The target was an exonuclease domain-containing protein from Paenibacillus, possibly a single domain of it. Its binding site comprised a strand edge, neighbouring helices and a loop.

Target sequence: MVNYIVLDLEFMCLRGRSGGDIIEIGAIKMTTNEANQGIIMTDLFHSYVKPERNPKVNAMTTALTGITQEDVDGASGFKDILSAFTNWIGDEPYYFIAWGPDDKYQLVRHCRERDLSLSWLMNYNDLQLQFTMLHGENSGNRFGLKRALEHLNLVFMGRPHQALDDALNTGRIFAHVYPKLTLTNNNAAEEPLYTSELVYSSGSGEEKNMPFSDLANMLGMVL

Starting 64-residue minibinder: MKLDEKDFEWAIAELPDEDDPDDVYYVLAVKHKATGKVVTLEKDEFAPSVIEKLKKHGIEVLKQ

A model of the two together, with the target as the first chain:
Amino acid sequence: MVNYIVLDLEFMCLRGRSGGDIIEIGAIKMTTNEANQGIIMTDLFHSYVKPERNPKVNAMTTALTGITQEDVDGASGFKDILSAFTNWIGDEPYYFIAWGPDDKYQLVRHCRERDLSLSWLMNYNDLQLQFTMLHGENSGNRFGLKRALEHLNLVFMGRPHQALDDALNTGRIFAHVYPKLTLTNNNAAEEPLYTSELVYSSGSGEEKNMPFSDLANMLGMVL
Amino acid sequence: MKLDEKDFEWAIAELPDEDDPDDVYYVLAVKHKATGKVVTLEKDEFAPSVIEKLKKHGIEVLKQ
Repeated sequence: MVNYIVLDLEFMCLRGRSGGDIIEIGAIKMTTNEANQGIIMTDLFHSYVKPERNPKVNAMTTALTGITQEDVDGASGFKDILSAFTNWIGDEPYYFIAWGPDDKYQLVRHCRERDLSLSWLMNYNDLQLQFTMLHGENSGNRFGLKRALEHLNLVFMGRPHQALDDALNTGRIFAHVYPKLTLTNNNAAEEPLYTSELVYSSGSGEEKNMPFSDLANMLGMVL
Repeated sequence: MKLDEKDFEWAIAELPDEDDPDDVYYVLAVKHKATGKVVTLEKDEFAPSVIEKLKKHGIEVLKQ
């Protein structure tokens, strides 16, 4: 049995940008339904994460995500939440599915800053990229999550920028496009080194992601 | 007709199994808030193991 771990993170907004400390993790466990060869949701994980570097939740973060100081004050720190998350993933083979590359980068950064293992961060697949290649253009016009749902004639369910709701909606897209996907095996522990300067060097955009062309060039990918 | 995403909410429909009427399965549904009308989305299926967690997240389960 292979599990698909559909992941979304929310971050502290700093200086009008997302990409600060991780403050929320949402994930959905999905697998194939043997009866109809469809994709079925079998479990979920949700937790707030206490921000360590900038512990005070600012008004912009709350306006964007709905996350309050009270939510994070009751939460454990990143190391403890990561341990709970990796235990929840379990021992079955798995792929991570996420909407964009930023969640991978931020997990790598948070783990390296804390000298935590990356061996668990494997088979990460950017569904936003694959969806955009299937249904749109590859010149940097990536589908946002809501627009991808609308393209499939689906309504966004729940609240945007809530990690579990975003993961649920990402999982809905995954279930619809799964037969057309080519998933890759990879491991963040074995990949070329990144630095935060290469991923966030501009710092000027309103978007969560580093431009795809810059990341692809850094990783030696052909576009 | 004007459709606004805020007029709708997630629900889970509990449906009887066609082959075993004592068994059920769970699919995603969309509920129109004002009328209570429900449309099932049979491609988005949920295992029984996740239903209690979805209820805790605030998603309504509707027996059909």

The starting binder paired with the backbone of target Met41, laid a helix against Thr42, Asp43 and Leu44, and rested its sheet on Met157, Leu168 and Arg172. All structures and effects on binding were computed, so they are plausible estimates rather than measurements.

## Mutant 1: position 53

Phenylalanine in place of binder Lys53 gave a predicted loss of affinity relative to the start, which remained the incumbent. The lysine had formed a salt bridge with target Asp43, lain against Leu44 and hydrogen-bonded to its backbone. Phenylalanine could supply neither polar bond, and its placement was uncertain.

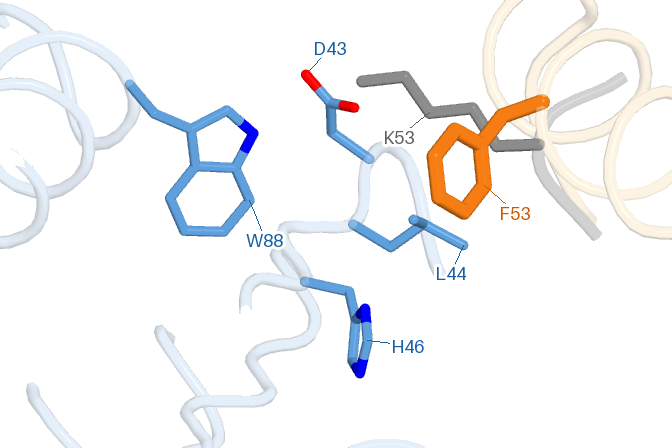
Phenylalanine (orange) in place of binder Lys53 (gray), with target Asp43, Leu44, His46 and Trp88 in blue. Each close-up shows one of several predicted models, with close polar atoms joined by dashes; only those that persist from model to model count as bonds in the text.

## Mutant 2: position 44

Isoleucine in place of binder Asp44 produced a large predicted gain and was carried forward. This loop residue traded a salt bridge with target Arg172 for packing against Met41, Arg172 and Ala175. Next door, binder Glu45 added a backbone hydrogen bond with target Ile39 but lost contact with Ile40, while binder Lys53 lost its hydrogen bond to target Leu44. Despite the arginine's charge, the patch apparently suited a nonpolar side chain, which is less costly to bury than a carboxylate.

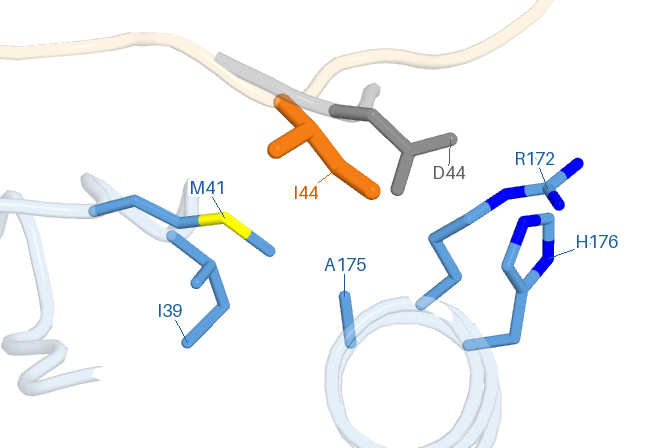
Isoleucine in place of binder Asp44, with target Ile39, Met41, Arg172 and Ala175.

## Mutant 3: position 57

Methionine in place of binder His57 was expected to reduce affinity and was dropped. From the binder helix, histidine had touched target Leu44, His46 and Leu164, whereas methionine reached only the leucines. The flat ring probably fitted beside His46 better than a flexible chain did.

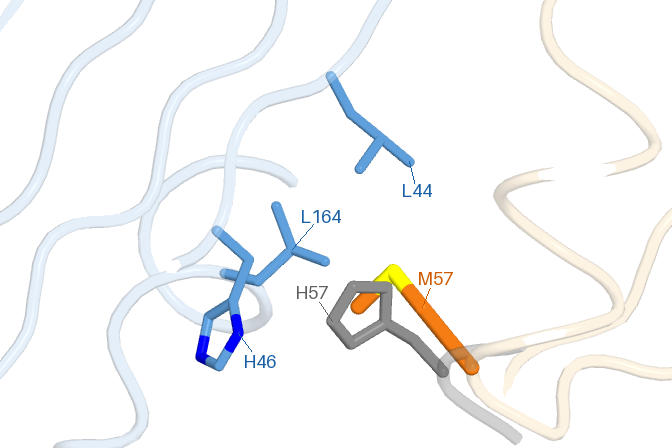
Methionine in place of binder His57, with target Leu44, His46 and Leu164.

## Mutant 4: position 40

Glutamate in place of binder Thr40 brought a predicted gain, making this mutant the incumbent. Threonine, in the third strand, had made no consistent target contact, and glutamate only grazed Leu154. Elsewhere, binder Ile44 reached target Gly171, and binder Lys53 recovered its hydrogen bond. Attraction to target Arg172, which Glu40 bridged in some later models, may have contributed, but the direct contact explained little.

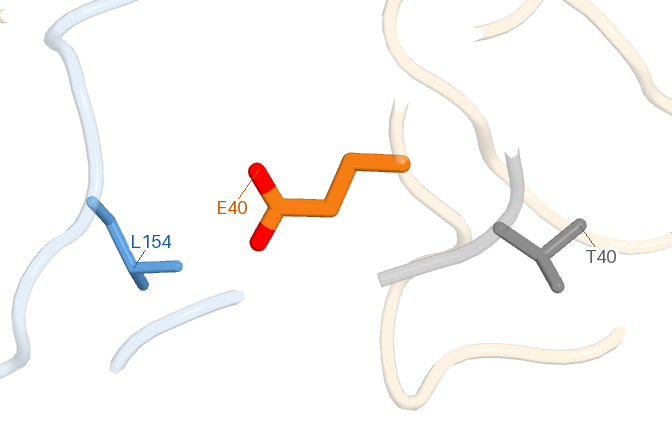
Glutamate in place of binder Thr40, with target Leu154.

## Mutant 5: position 10

With phenylalanine in place of binder Trp10, predicted affinity hardly changed, and the incumbent stood. Both rings, projecting from the first strand, covered target Met157, Leu168 and Arg172. Only tryptophan also touched Asn169 and hydrogen-bonded to Asp165, suggesting that the shared aromatic packing mattered more than these extras.

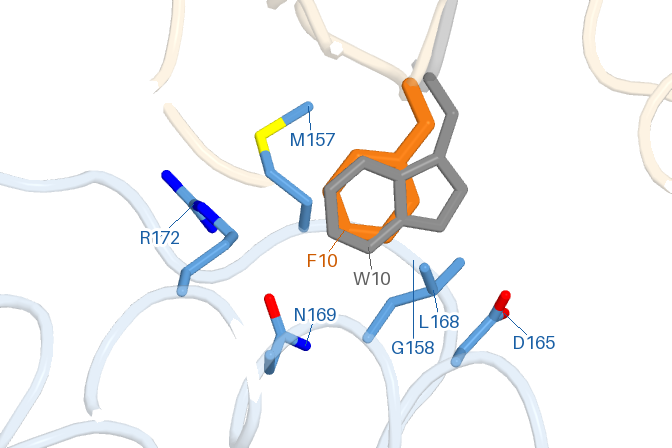
Phenylalanine in place of binder Trp10, with target Met157, Asp165, Leu168, Asn169 and Arg172.

## Mutant 6: position 53

Tyrosine in place of binder Lys53 caused a large predicted loss and was discarded. The ring still lay against target Leu44, but the backbone hydrogen bond and the Asp43 salt bridge disappeared. Binder Ser49, Val50 and His57 also lost contacts, so the bulky, neutral residue may have unsettled the helix more than new contacts elsewhere could offset.

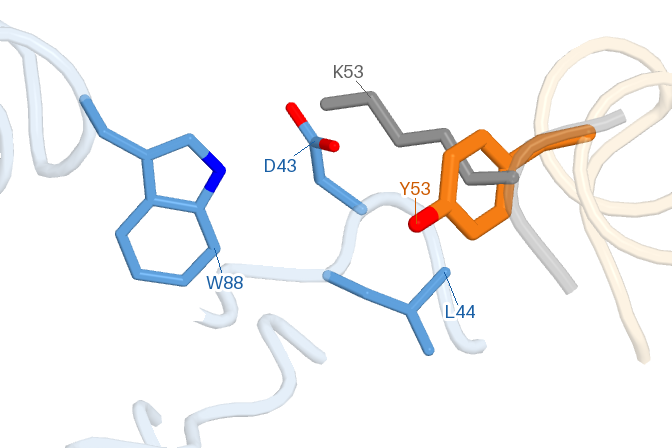
Tyrosine in place of binder Lys53, with target Asp43, Leu44 and Trp88.

## Mutant 7: position 46

Valine in place of binder Phe46 was expected to enhance affinity and was retained. Phenylalanine had rested on target Met41, which valine merely brushed. In the same loop, binder Ile44 and Glu45 regained contact with target Met41 and Ile40, respectively, although binder Leu28 parted from target Arg172. The smaller side chain perhaps let the loop settle closer to the target strand.

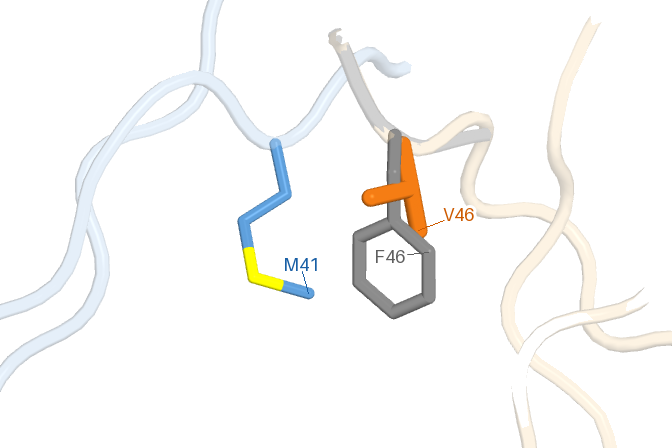
Valine in place of binder Phe46, with target Met41.

## Mutant 8: position 5

Glutamine in place of binder Glu5 left predicted affinity about level and was not adopted. This loop residue gave up its salt bridge with target Lys146, instead touching Phe156 and hydrogen-bonding to the Gly158 backbone. The two arrangements appeared to be of similar value.

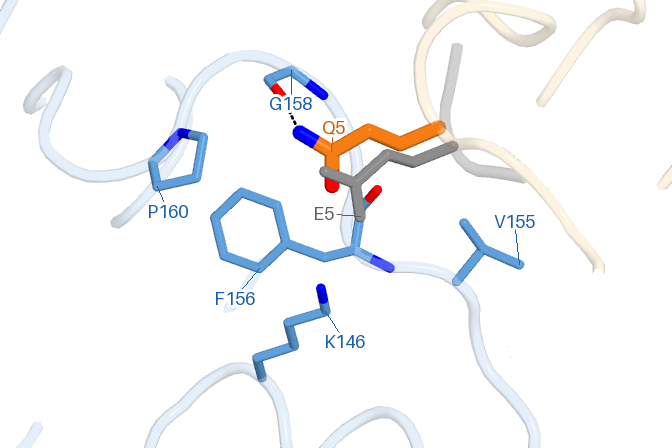
Glutamine in place of binder Glu5, with target Lys146, Phe156 and Gly158.

## Mutant 9: position 10

Phenylalanine in place of binder Trp10, now alongside Val46, again made no appreciable predicted difference. The interactions with target Asp165 and Asn169 were lost as before, while binder Glu5, Phe8 and Glu40 picked up contacts along the target loop from Leu154 to Phe156. The incumbent kept tryptophan.

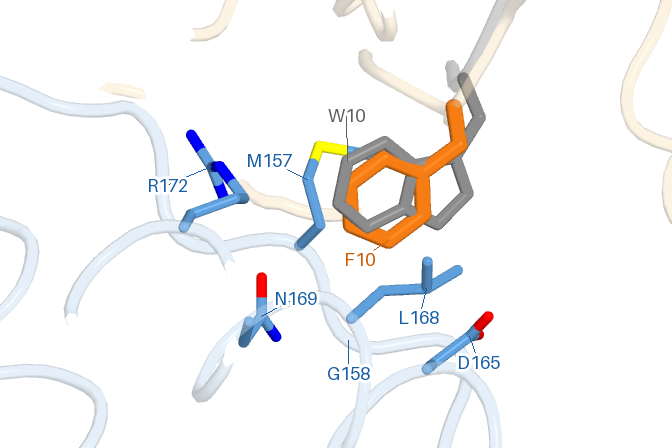
Phenylalanine in place of binder Trp10, with target Met157, Asp165, Leu168, Asn169 and Arg172.

## Mutant 10: position 45

Glutamine in place of binder Glu45 was predicted to be neutral and was set aside. Either loop residue leaned on target Ile40 and formed backbone-to-backbone hydrogen bonds with Ile39 and Met41, interactions that require no side-chain charge.

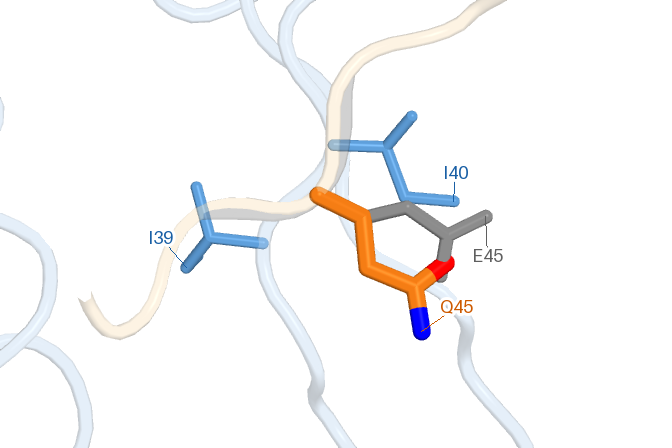
Glutamine in place of binder Glu45, with target Ile39 and Ile40.

## Mutant 11: position 44

Tryptophan in place of binder Ile44 was expected to reduce affinity sharply, so isoleucine stayed. Tryptophan preserved the contacts with target Met30, Met41, Gly171, Arg172 and Ala175 and added Ile28 and Ile39, while binder Leu3 lost touch with target Val155. The contacts alone did not explain the result, but the large, rigid ring may have crowded a space suited to isoleucine.

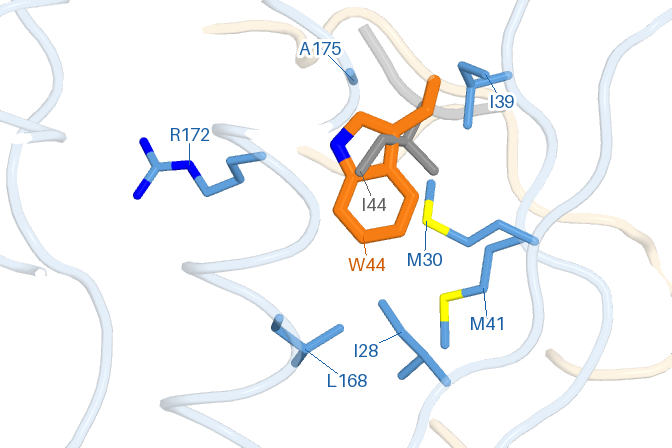
Tryptophan in place of binder Ile44, with target Ile28, Met30, Ile39, Met41, Arg172 and Ala175.

## Mutant 12: position 45

Aspartate in place of binder Glu45 yielded neither a predicted gain nor a loss, leaving the incumbent unchanged. The shorter acid maintained the backbone pairing with target Ile39 and Met41 and still reached Ile40, so the extra length seemed dispensable.

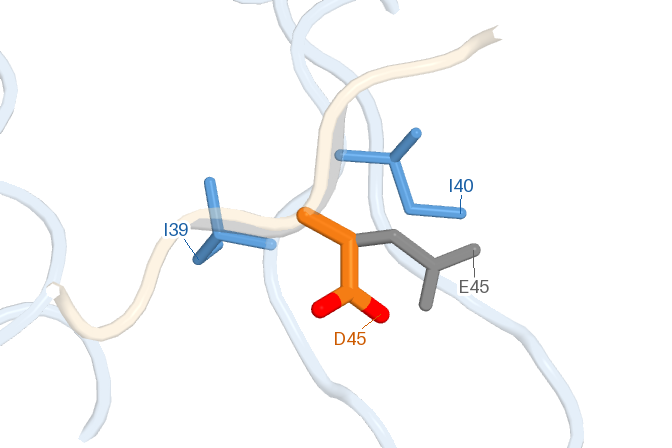
Aspartate in place of binder Glu45, with target Ile39 and Ile40.

## Mutant 13: position 45

Lysine in place of binder Glu45 roughly matched the incumbent in predicted affinity and was not kept. Contacts with target Ile39, Ile40 and Met41 survived the charge reversal, supporting the inference that this position acted mainly through its backbone.

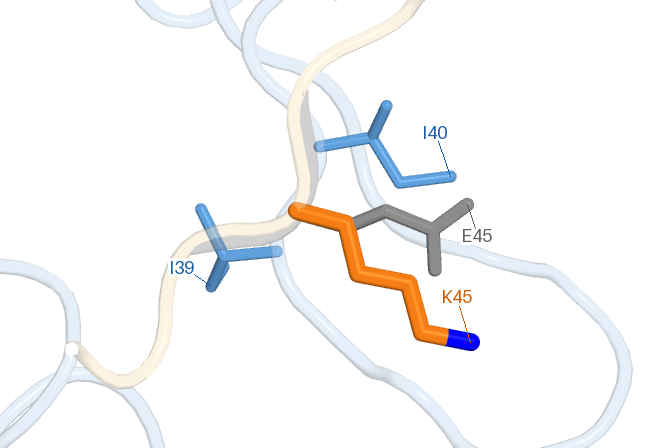
Lysine in place of binder Glu45, with target Ile39 and Ile40.

## Mutant 14: position 53

With arginine in place of binder Lys53, expected affinity held steady, and lysine remained. Arginine preserved the salt bridge to target Asp43 and the packing against Leu44, but not the backbone hydrogen bond. Taken with the aromatic mutations, this pointed to a positive charge on a flexible chain as the useful feature.

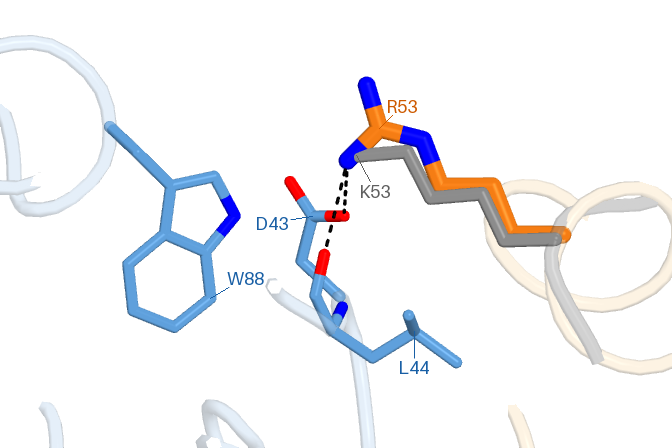
Arginine in place of binder Lys53, with target Asp43, Leu44 and Trp88.

## Mutant 15: position 50

Alanine in place of binder Val50 had little predicted effect and did not displace the incumbent. From the helix, valine had spanned target Met41 through Leu44, whereas alanine touched only Thr42. The lost packing may have been worth little, or been offset by alanine's greater tendency to form helices.

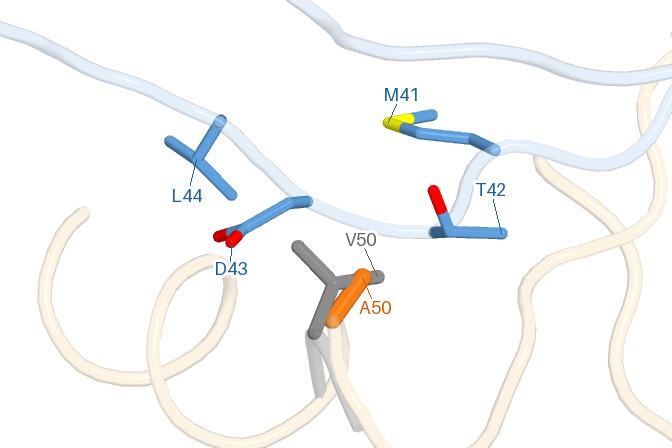
Alanine in place of binder Val50, with target Met41, Thr42, Asp43 and Leu44.

## Final design and target preferences

Mutant 7 ranked highest, with a large predicted gain over the start. It carried glutamate in place of Thr40, isoleucine in place of Asp44 and valine in place of Phe46.

Final sequence: MKLDEKDFEWAIAELPDEDDPDDVYYVLAVKHKATGKVVELEKIEVAPSVIEKLKKHGIEVLKQ

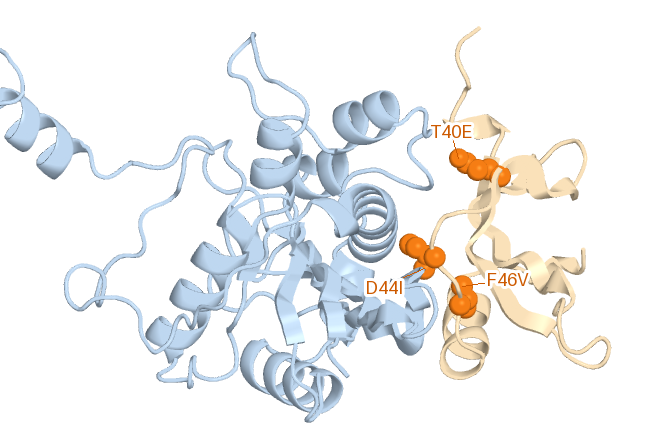
The final complex, with the target pale blue, the binder pale orange and side chains differing from the start as orange spheres.

The predictions favored a medium-sized hydrophobic residue at binder position 44, against target Met41, Arg172 and Ala175, and lysine or arginine at binder position 53, opposite target Asp43. They also preferred histidine to methionine at binder position 57, valine to phenylalanine at 46, and glutamate to threonine at 40. Either tryptophan or phenylalanine served at 10, covering target Met157 and Leu168.

Binder positions 45 and 47 held the target strand through their backbones, with 45 tolerating acidic, neutral or basic side chains, while 5 accepted glutamine and 50 accepted alanine. The choices most worth avoiding, according to the predictions, were aspartate or tryptophan at 44 and a neutral aromatic ring at 53.